Q: What are the target and the starting binder?

A: The target is ferrous iron transport protein A from Enterococcaceae: MLTLESAKVNQTYIVEELHAEGDLKRHLTDLGMKKKAKVALIVLNRDSGIVSFSHSRVALDRSILRLISISEIEEDTENWQVLNDLKVGEMGRVIAIHGTGAIKRRLMDMGITRGTEIYIRKTAPLGDPIEINLRGYELTLRKSEAELVLVTPLNEEKEHEK

The starting design is a 73-residue minibinder: SNYNRPPKGPIAFAVYHYFMQAIRLGKDPKLAIKVYKEALKADEEAEKKGLSDEEILEIASKLEREMREILNQ

A model of the two together, with the target as the first chain:
């Protein structure tokens, strides 16, 4: 069973269950520590850790951290795609940029960062280049760049507008 | 004083859990209140001085240990 005591520092998890009892359970719950809440272990020493959840940060000793069971955020990794594989008219949210160096920096400078929503406007017949819309403006990406951008598809109830 | 609301700061919250137990069980309540008030003050000073999370955690661990010692008398 994965608990906050075993969590990677600065990684966000989902609370599965709070095994605390009595006043401790009530107080943590009142601050927002409940099932499905997002939580992160910010710092951990030999005895205790600081936990961030909701808009609260609290110090909890390890015996209490062991009472908070967690799971990794269930992003549907089966639906993760490279940006280049989205079809015209589809939308995706950026998860990560693969690669290093100048290419990654260029993509980030263009505004392609984690959480950014990207809409596919056009592709050339061979899939290179790709025209996208993000943050209200249009960009053109090479296939080699789009293949470095990992996205999760979004529900496509929105109509694209001119 | 109204101690049935948990504090919002990280240091005081760590101490509060054991403080409430000490009060409920009658374990040196005067000293328990003093340590809890120290934790409340420590949160205020940490925010004012912009202490790092590591510094905050060290203070919290110390005061939490003091409260646990009271509880285990």
């Amino acid at each position: 069973m994965l608990t906050l005591e075993s969590a990677k520092v600065n990684q966000t998890y989902i609370v599965e269950e709070l095994h605390a009892e009595g006043d401790l359970k009530r107080h943590l719950t009142d601050l927002g520590m409940k099932k499905k809440a997002k939580v992160a272990l910010i710092v951990l020493n030999r005895d205790s850790g600081i936990v961030s959840f909701s808009h609260s940060r609290v110090a909890l000793d390890r015996s209490i951290l062991r009472l908070i069971s967690i799971s990794e955020i269930e992003e549907d990794t089966e639906n993760w795609q490279v940006l280049n594989d989205l079809k015209v008219g589809e939308m995706g949210r950026v998860i990560a940029i693969h690669g290093t160096g100048a290419i990654k920096r260029r993509l980030m400078d263009m505004g392609i960062t984690r959480g950014t929503e990207i809409y596919i406007r056009k592709t050339a017949p061979l899939g290179d280049p790709i025209e996208i819309n993000l943050r209200g403006y249009e960009l053109t990406l090479r296939k080699s760049e789009a293949e470095l951008v990992l996205v999760t598809p979004l529900n496509e109830e929105k109509e694209h507008e001119k | 004083s109204n101690y049935n609301r948990p504090p919002k700061g990280p240091i005081a919250f760590a101490v509060y859990h054991y403080f409430m137990q000490a009060i409920r069980l009658g374990k040196d309540p005067k000293l328990a209140i003093k340590v809890y008030k120290e934790a409340l003050k420590a949160d205020e000073e940490a925010e004012k001085k912009g202490l790092s999370d590591e510094e905050i955690l060290e203070i919290a661990s110390k005061l939490e240990r003091e409260m646990r010692e009271i509880l285990n008398q």

Q: What is the site like?

A: Target helices supply Leu24, His27, Leu28 and Leu31, and strands add Val43, Ile50, Val58, Ala59 and Leu60. Polar residues include Asp23, Asn45, Asp47, Ser48, Arg57 and Asp61. All structures and binding changes here are computed predictions, not observations.

Q: What does Tyr18→Ala do in the binder's first helix?

A: This variant is expected to be a weaker binder than the start. Neither can be placed reliably on the target, so contacts cannot say why.

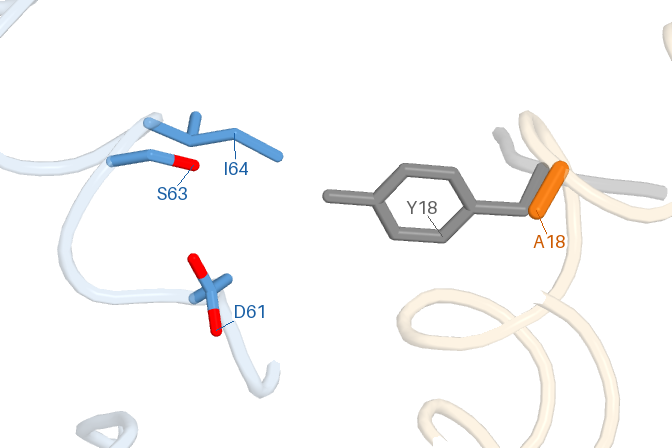
Tyr18→Ala, with the old side chain gray, the new one orange, and target Asp61, Ser63 and Ile64 blue. Dashes in these pictures mark polar contacts in a single prediction; the text goes by what most predictions agree on, which may be fewer bonds.

Q: And His17→Asn, next door?

A: It is inferior by the score. How the binder docks is uncertain with either residue.

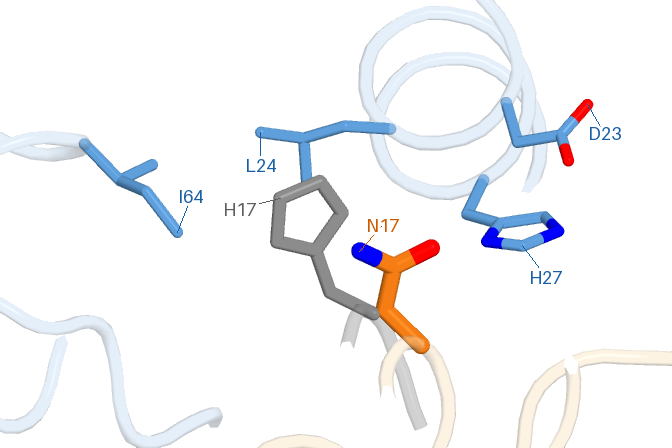
His17→Asn with target Asp23, Leu24, His27 and Ile64.

Q: What about Leu57→Tyr in the third helix?

A: A weaker binder is expected. The aromatic ring may be too bulky, but there is no dependable complex to check that against.

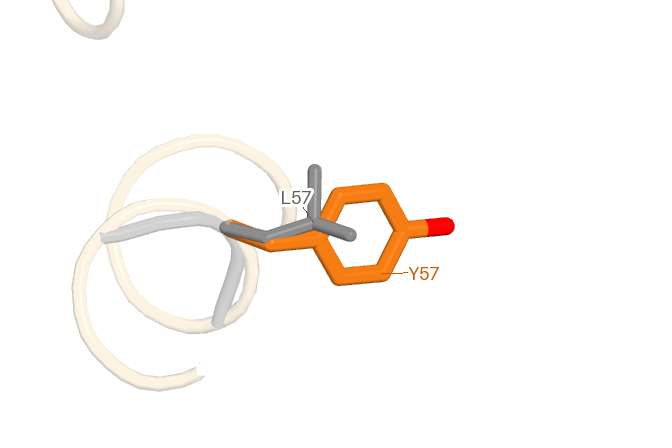
Leu57→Tyr, with the old binder overlaid on the new pose.

Q: How does Tyr16→Glu fare in the first helix?

A: By the score it is inferior, so the start remains the running best. An acid replaces a ring, and the binder's placement stays unresolved.

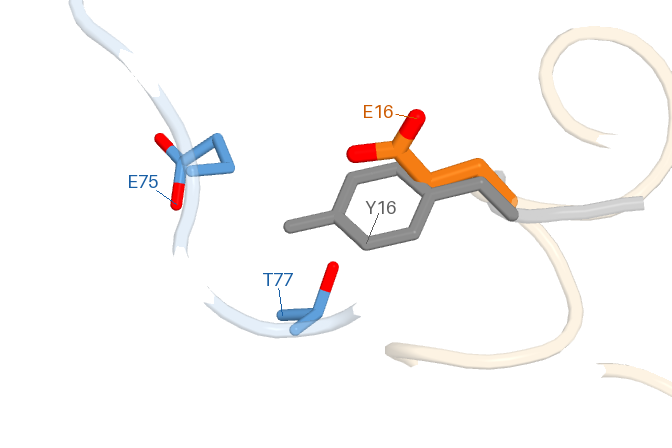
Tyr16→Glu with target Glu75 and Thr77, the old binder overlaid on the new pose.

Q: And Glu64→Met in the third helix?

A: This variant is expected to be a stronger binder and becomes the running best. The binder now has a well-defined placement, with Met64 against target Asp61. Plausibly, glutamate repels that acid, whereas neutral, flexible methionine can settle beside it.

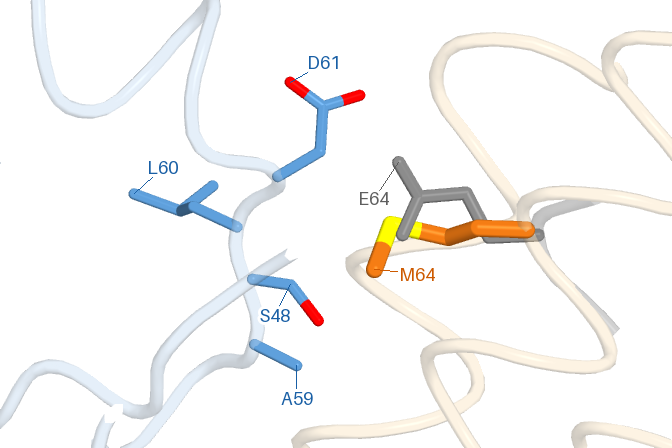
Glu64→Met with target Ser48, Ala59, Leu60 and Asp61.

Q: What does Ser61→Val do, one turn away?

A: It is inferior by the score to the running best. Ser61 hydrogen-bonds to target Asn45 and Ser48, while valine only grazes those residues and Asp47. Binder Met64 also loses its contact with target Asp61. This polar spot seems to suit a small side chain with a hydroxyl.

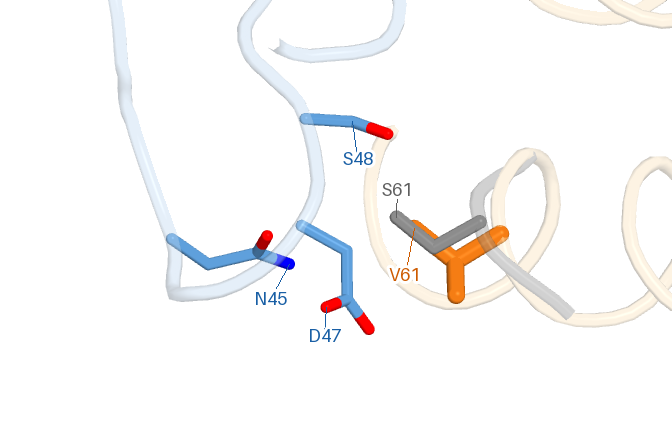
Ser61→Val with target Asn45, Asp47 and Ser48.

Q: What about Asp28→Asn, in a binder loop?

A: Predicted binding is about the same, and the replacement is not kept. Neither residue has a lasting target contact. Met64 again loses its packing against target Asp61, which suggests that contact alone is not decisive.

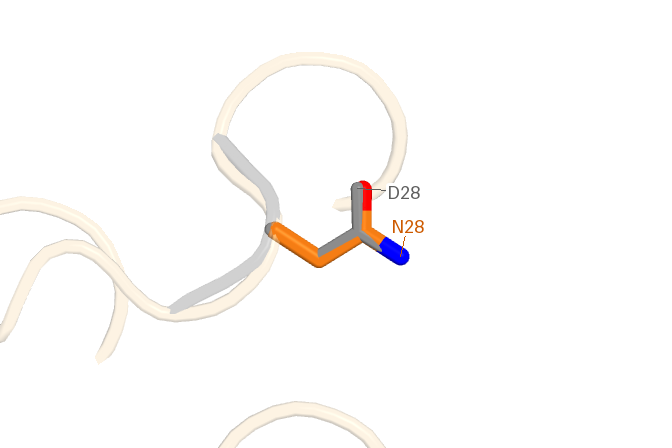
Asp28→Asn, with the old binder overlaid on the new pose.

Q: And Pro29→Glu in the second helix?

A: This is expected to be a much stronger binder, and Glu29 joins Met64 in the running best. Contacts do not explain it, since neither residue consistently reaches the target. Replacing proline may steady the helix, or the added charge may matter.

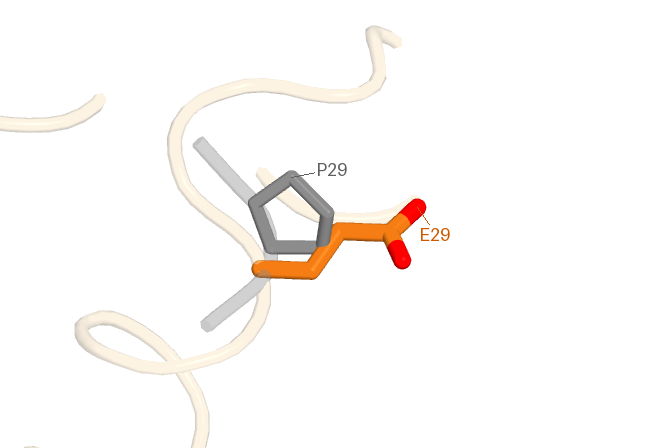
Pro29→Glu, with no target residue near enough to draw.

Q: How does Glu38→Leu fare in that helix?

A: It is roughly level by the score and is left behind. Neither the acid nor the hydrophobic side chain engages the target steadily.

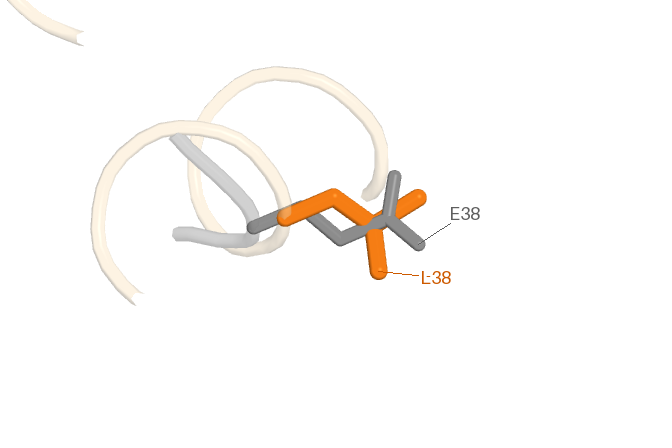
Glu38→Leu, with no target residue near enough to draw.

Q: Back in the first helix, what does His17→Tyr do?

A: The variant is expected to be a weaker binder. Histidine rests against target Leu24. Tyrosine keeps that contact and adds target Ile64, while binder Asp53 gains packing against target Ile50. The added contacts do not account for the decline, though the larger ring may fit less comfortably.

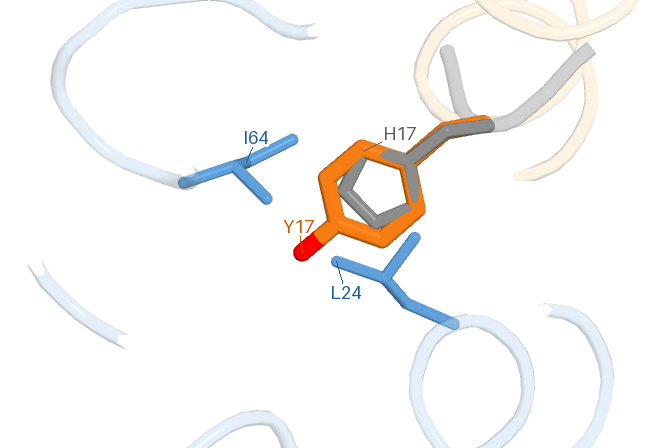
His17→Tyr with target Leu24 and Ile64.

Q: And His17→Gln?

A: The score is essentially unchanged, so His17 stays. Glutamine preserves the contact with target Leu24. Since bulkier tyrosine fares worse, as does shorter asparagine in the starting design, this position may prefer a reach similar to histidine's.

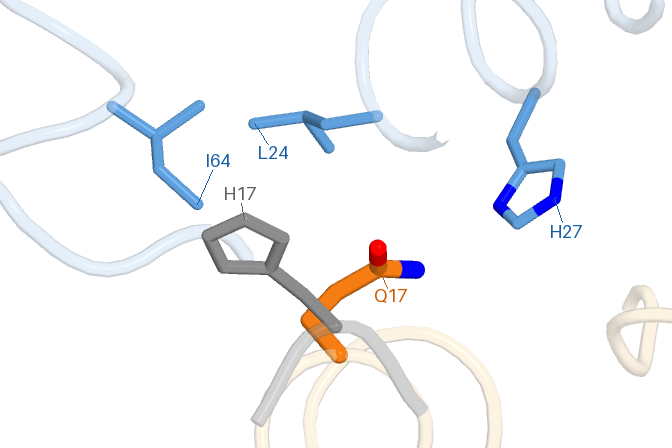
His17→Gln with target Leu24, His27 and Ile64.

Q: What about Glu54→Asp in the third helix?

A: Expected binding is comparable, and Glu54 stays. Glutamate lies against target Val43, which the shorter aspartate hardly reaches, so that packing appears to contribute little.

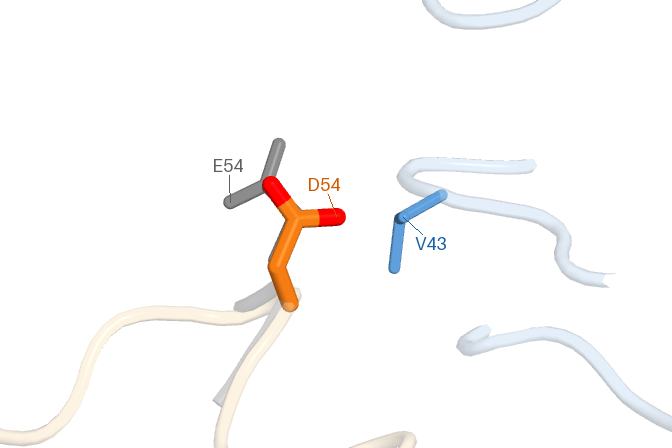
Glu54→Asp with target Val43.

Q: What does Ala14→Gly do in the first helix?

A: It is far superior by the score and becomes the running best. Alanine presses against target Ala59. Glycine only brushes it, and binder Met64 now packs there too. Glycine usually costs helix stability, but removing the methyl group may let the binder sit more snugly against the target strand.

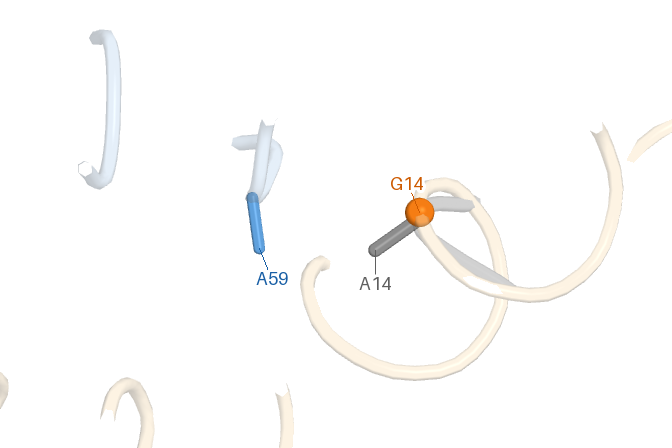
Ala14→Gly with target Ala59.

Q: And Met64→Lys in the third helix?

A: A much weaker binder is expected, so Met64 stays. Methionine lies against target Ala59 and Asp61. Lysine still touches Asp61, forms a salt bridge with it and hydrogen-bonds to target Ser48, but gives up Ala59. Binder Ser61 also loses its hydrogen bond to Ser48, and binder Arg65 its salt bridge to target Asp47. The new bonds apparently cannot repay those losses. With glutamate also inferior, an uncharged side chain seems preferable here.

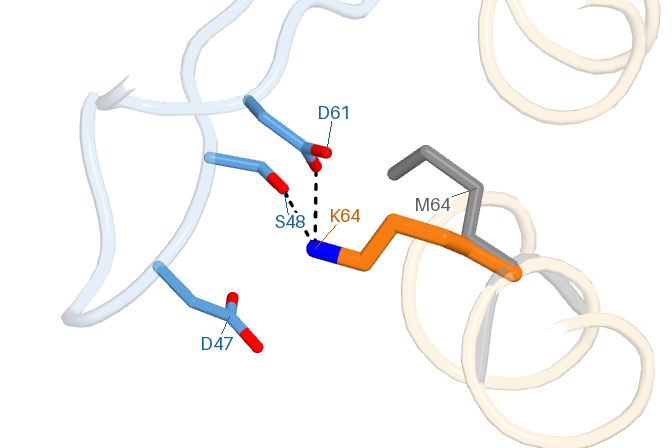
Met64→Lys with target Asp47, Ser48 and Asp61, the old binder overlaid on the new pose.

Q: How does Tyr16→Thr fare in the first helix?

A: It is about even by the score and is not adopted. Tyrosine leans on target His27, which threonine scarcely touches. New contacts may compensate: binder Met20 meets target Asp23 and His27, and binder Asn4 makes a backbone hydrogen bond to target Arg26.

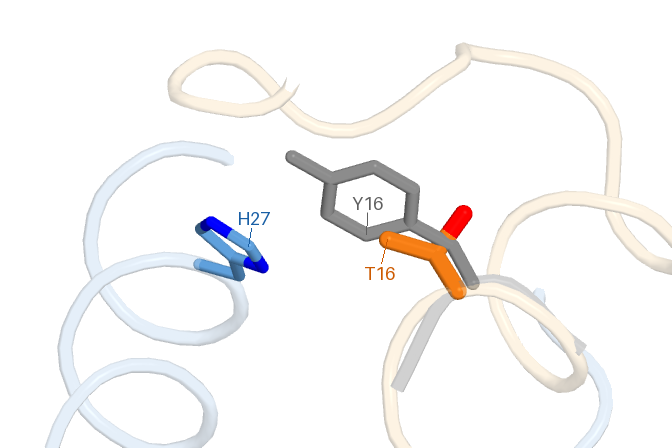
Tyr16→Thr with target His27.

Q: And Glu58→Gln in the third helix?

A: No real change in binding is expected, and Glu58 stays. Glutamate hydrogen-bonds to target Asn45, while glutamine holds no persistent contact, so that bond looks dispensable.

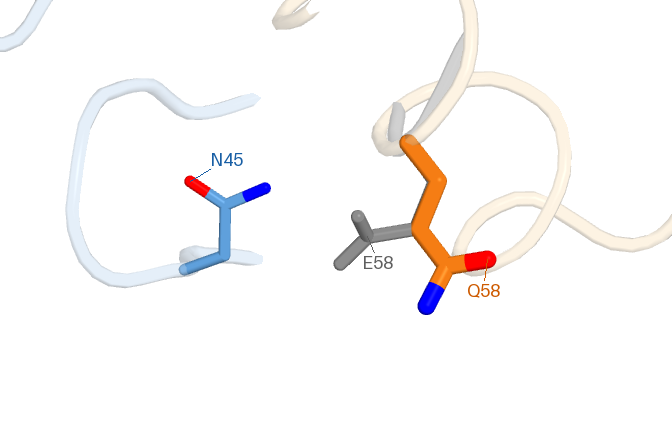
Glu58→Gln with target Asn45.

Q: Which design is best overall?

A: The one carrying Ala14→Gly, Pro29→Glu and Glu64→Met. It is expected to be a much stronger binder than the start, and its interface is modelled with confidence.

Its sequence is: SNYNRPPKGPIAFGVYHYFMQAIRLGKDEKLAIKVYKEALKADEEAEKKGLSDEEILEIASKLMREMREILNQ

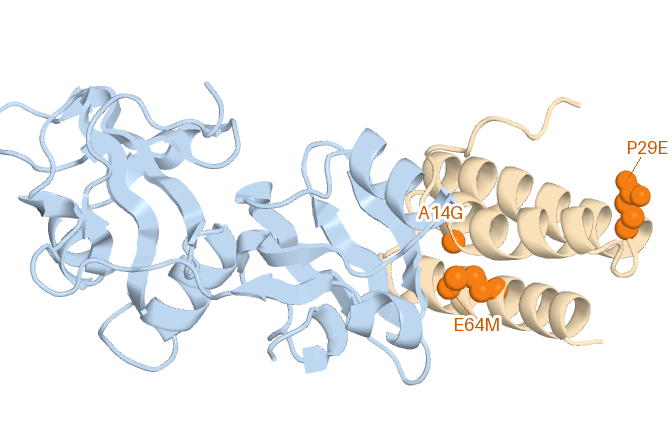
The final complex, with the target pale blue, the binder pale orange and side chains that differ from the start as orange spheres.

Q: What does this target want from a binder?

A: The predictions favor hydrophobic packing bordered by polar partners. In the binder's first helix, aromatic Phe13 meets target His27, Leu28, Leu31, Val58 and Leu60, while Pro10 makes a backbone hydrogen bond with target Ala59. In the third helix, aliphatic Leu57 lies across the strands around target Val43 and Ile50. Binder Arg24, Arg65 and Arg68 pair with target Asp23, Asp47 and Asp61 respectively, and binder Asp53 with target Arg57. No variant replaces Pro10, Phe13 or these charged residues, so their importance is inferred from the structure.

Among the binder positions varied, the predictions favor glycine at 14, a small hydroxyl at 61, uncharged methionine at 64 and, away from the interface, glutamate over proline at 29. They also favor histidine or glutamine at 17, and keeping Leu57 and Tyr18, the latter hydrogen-bonded to target Asp61. They disfavor glutamate at 16, asparagine or tyrosine at 17, alanine at 18, tyrosine at 57, valine at 61, and glutamate or lysine at 64, even when the lysine offers a salt bridge.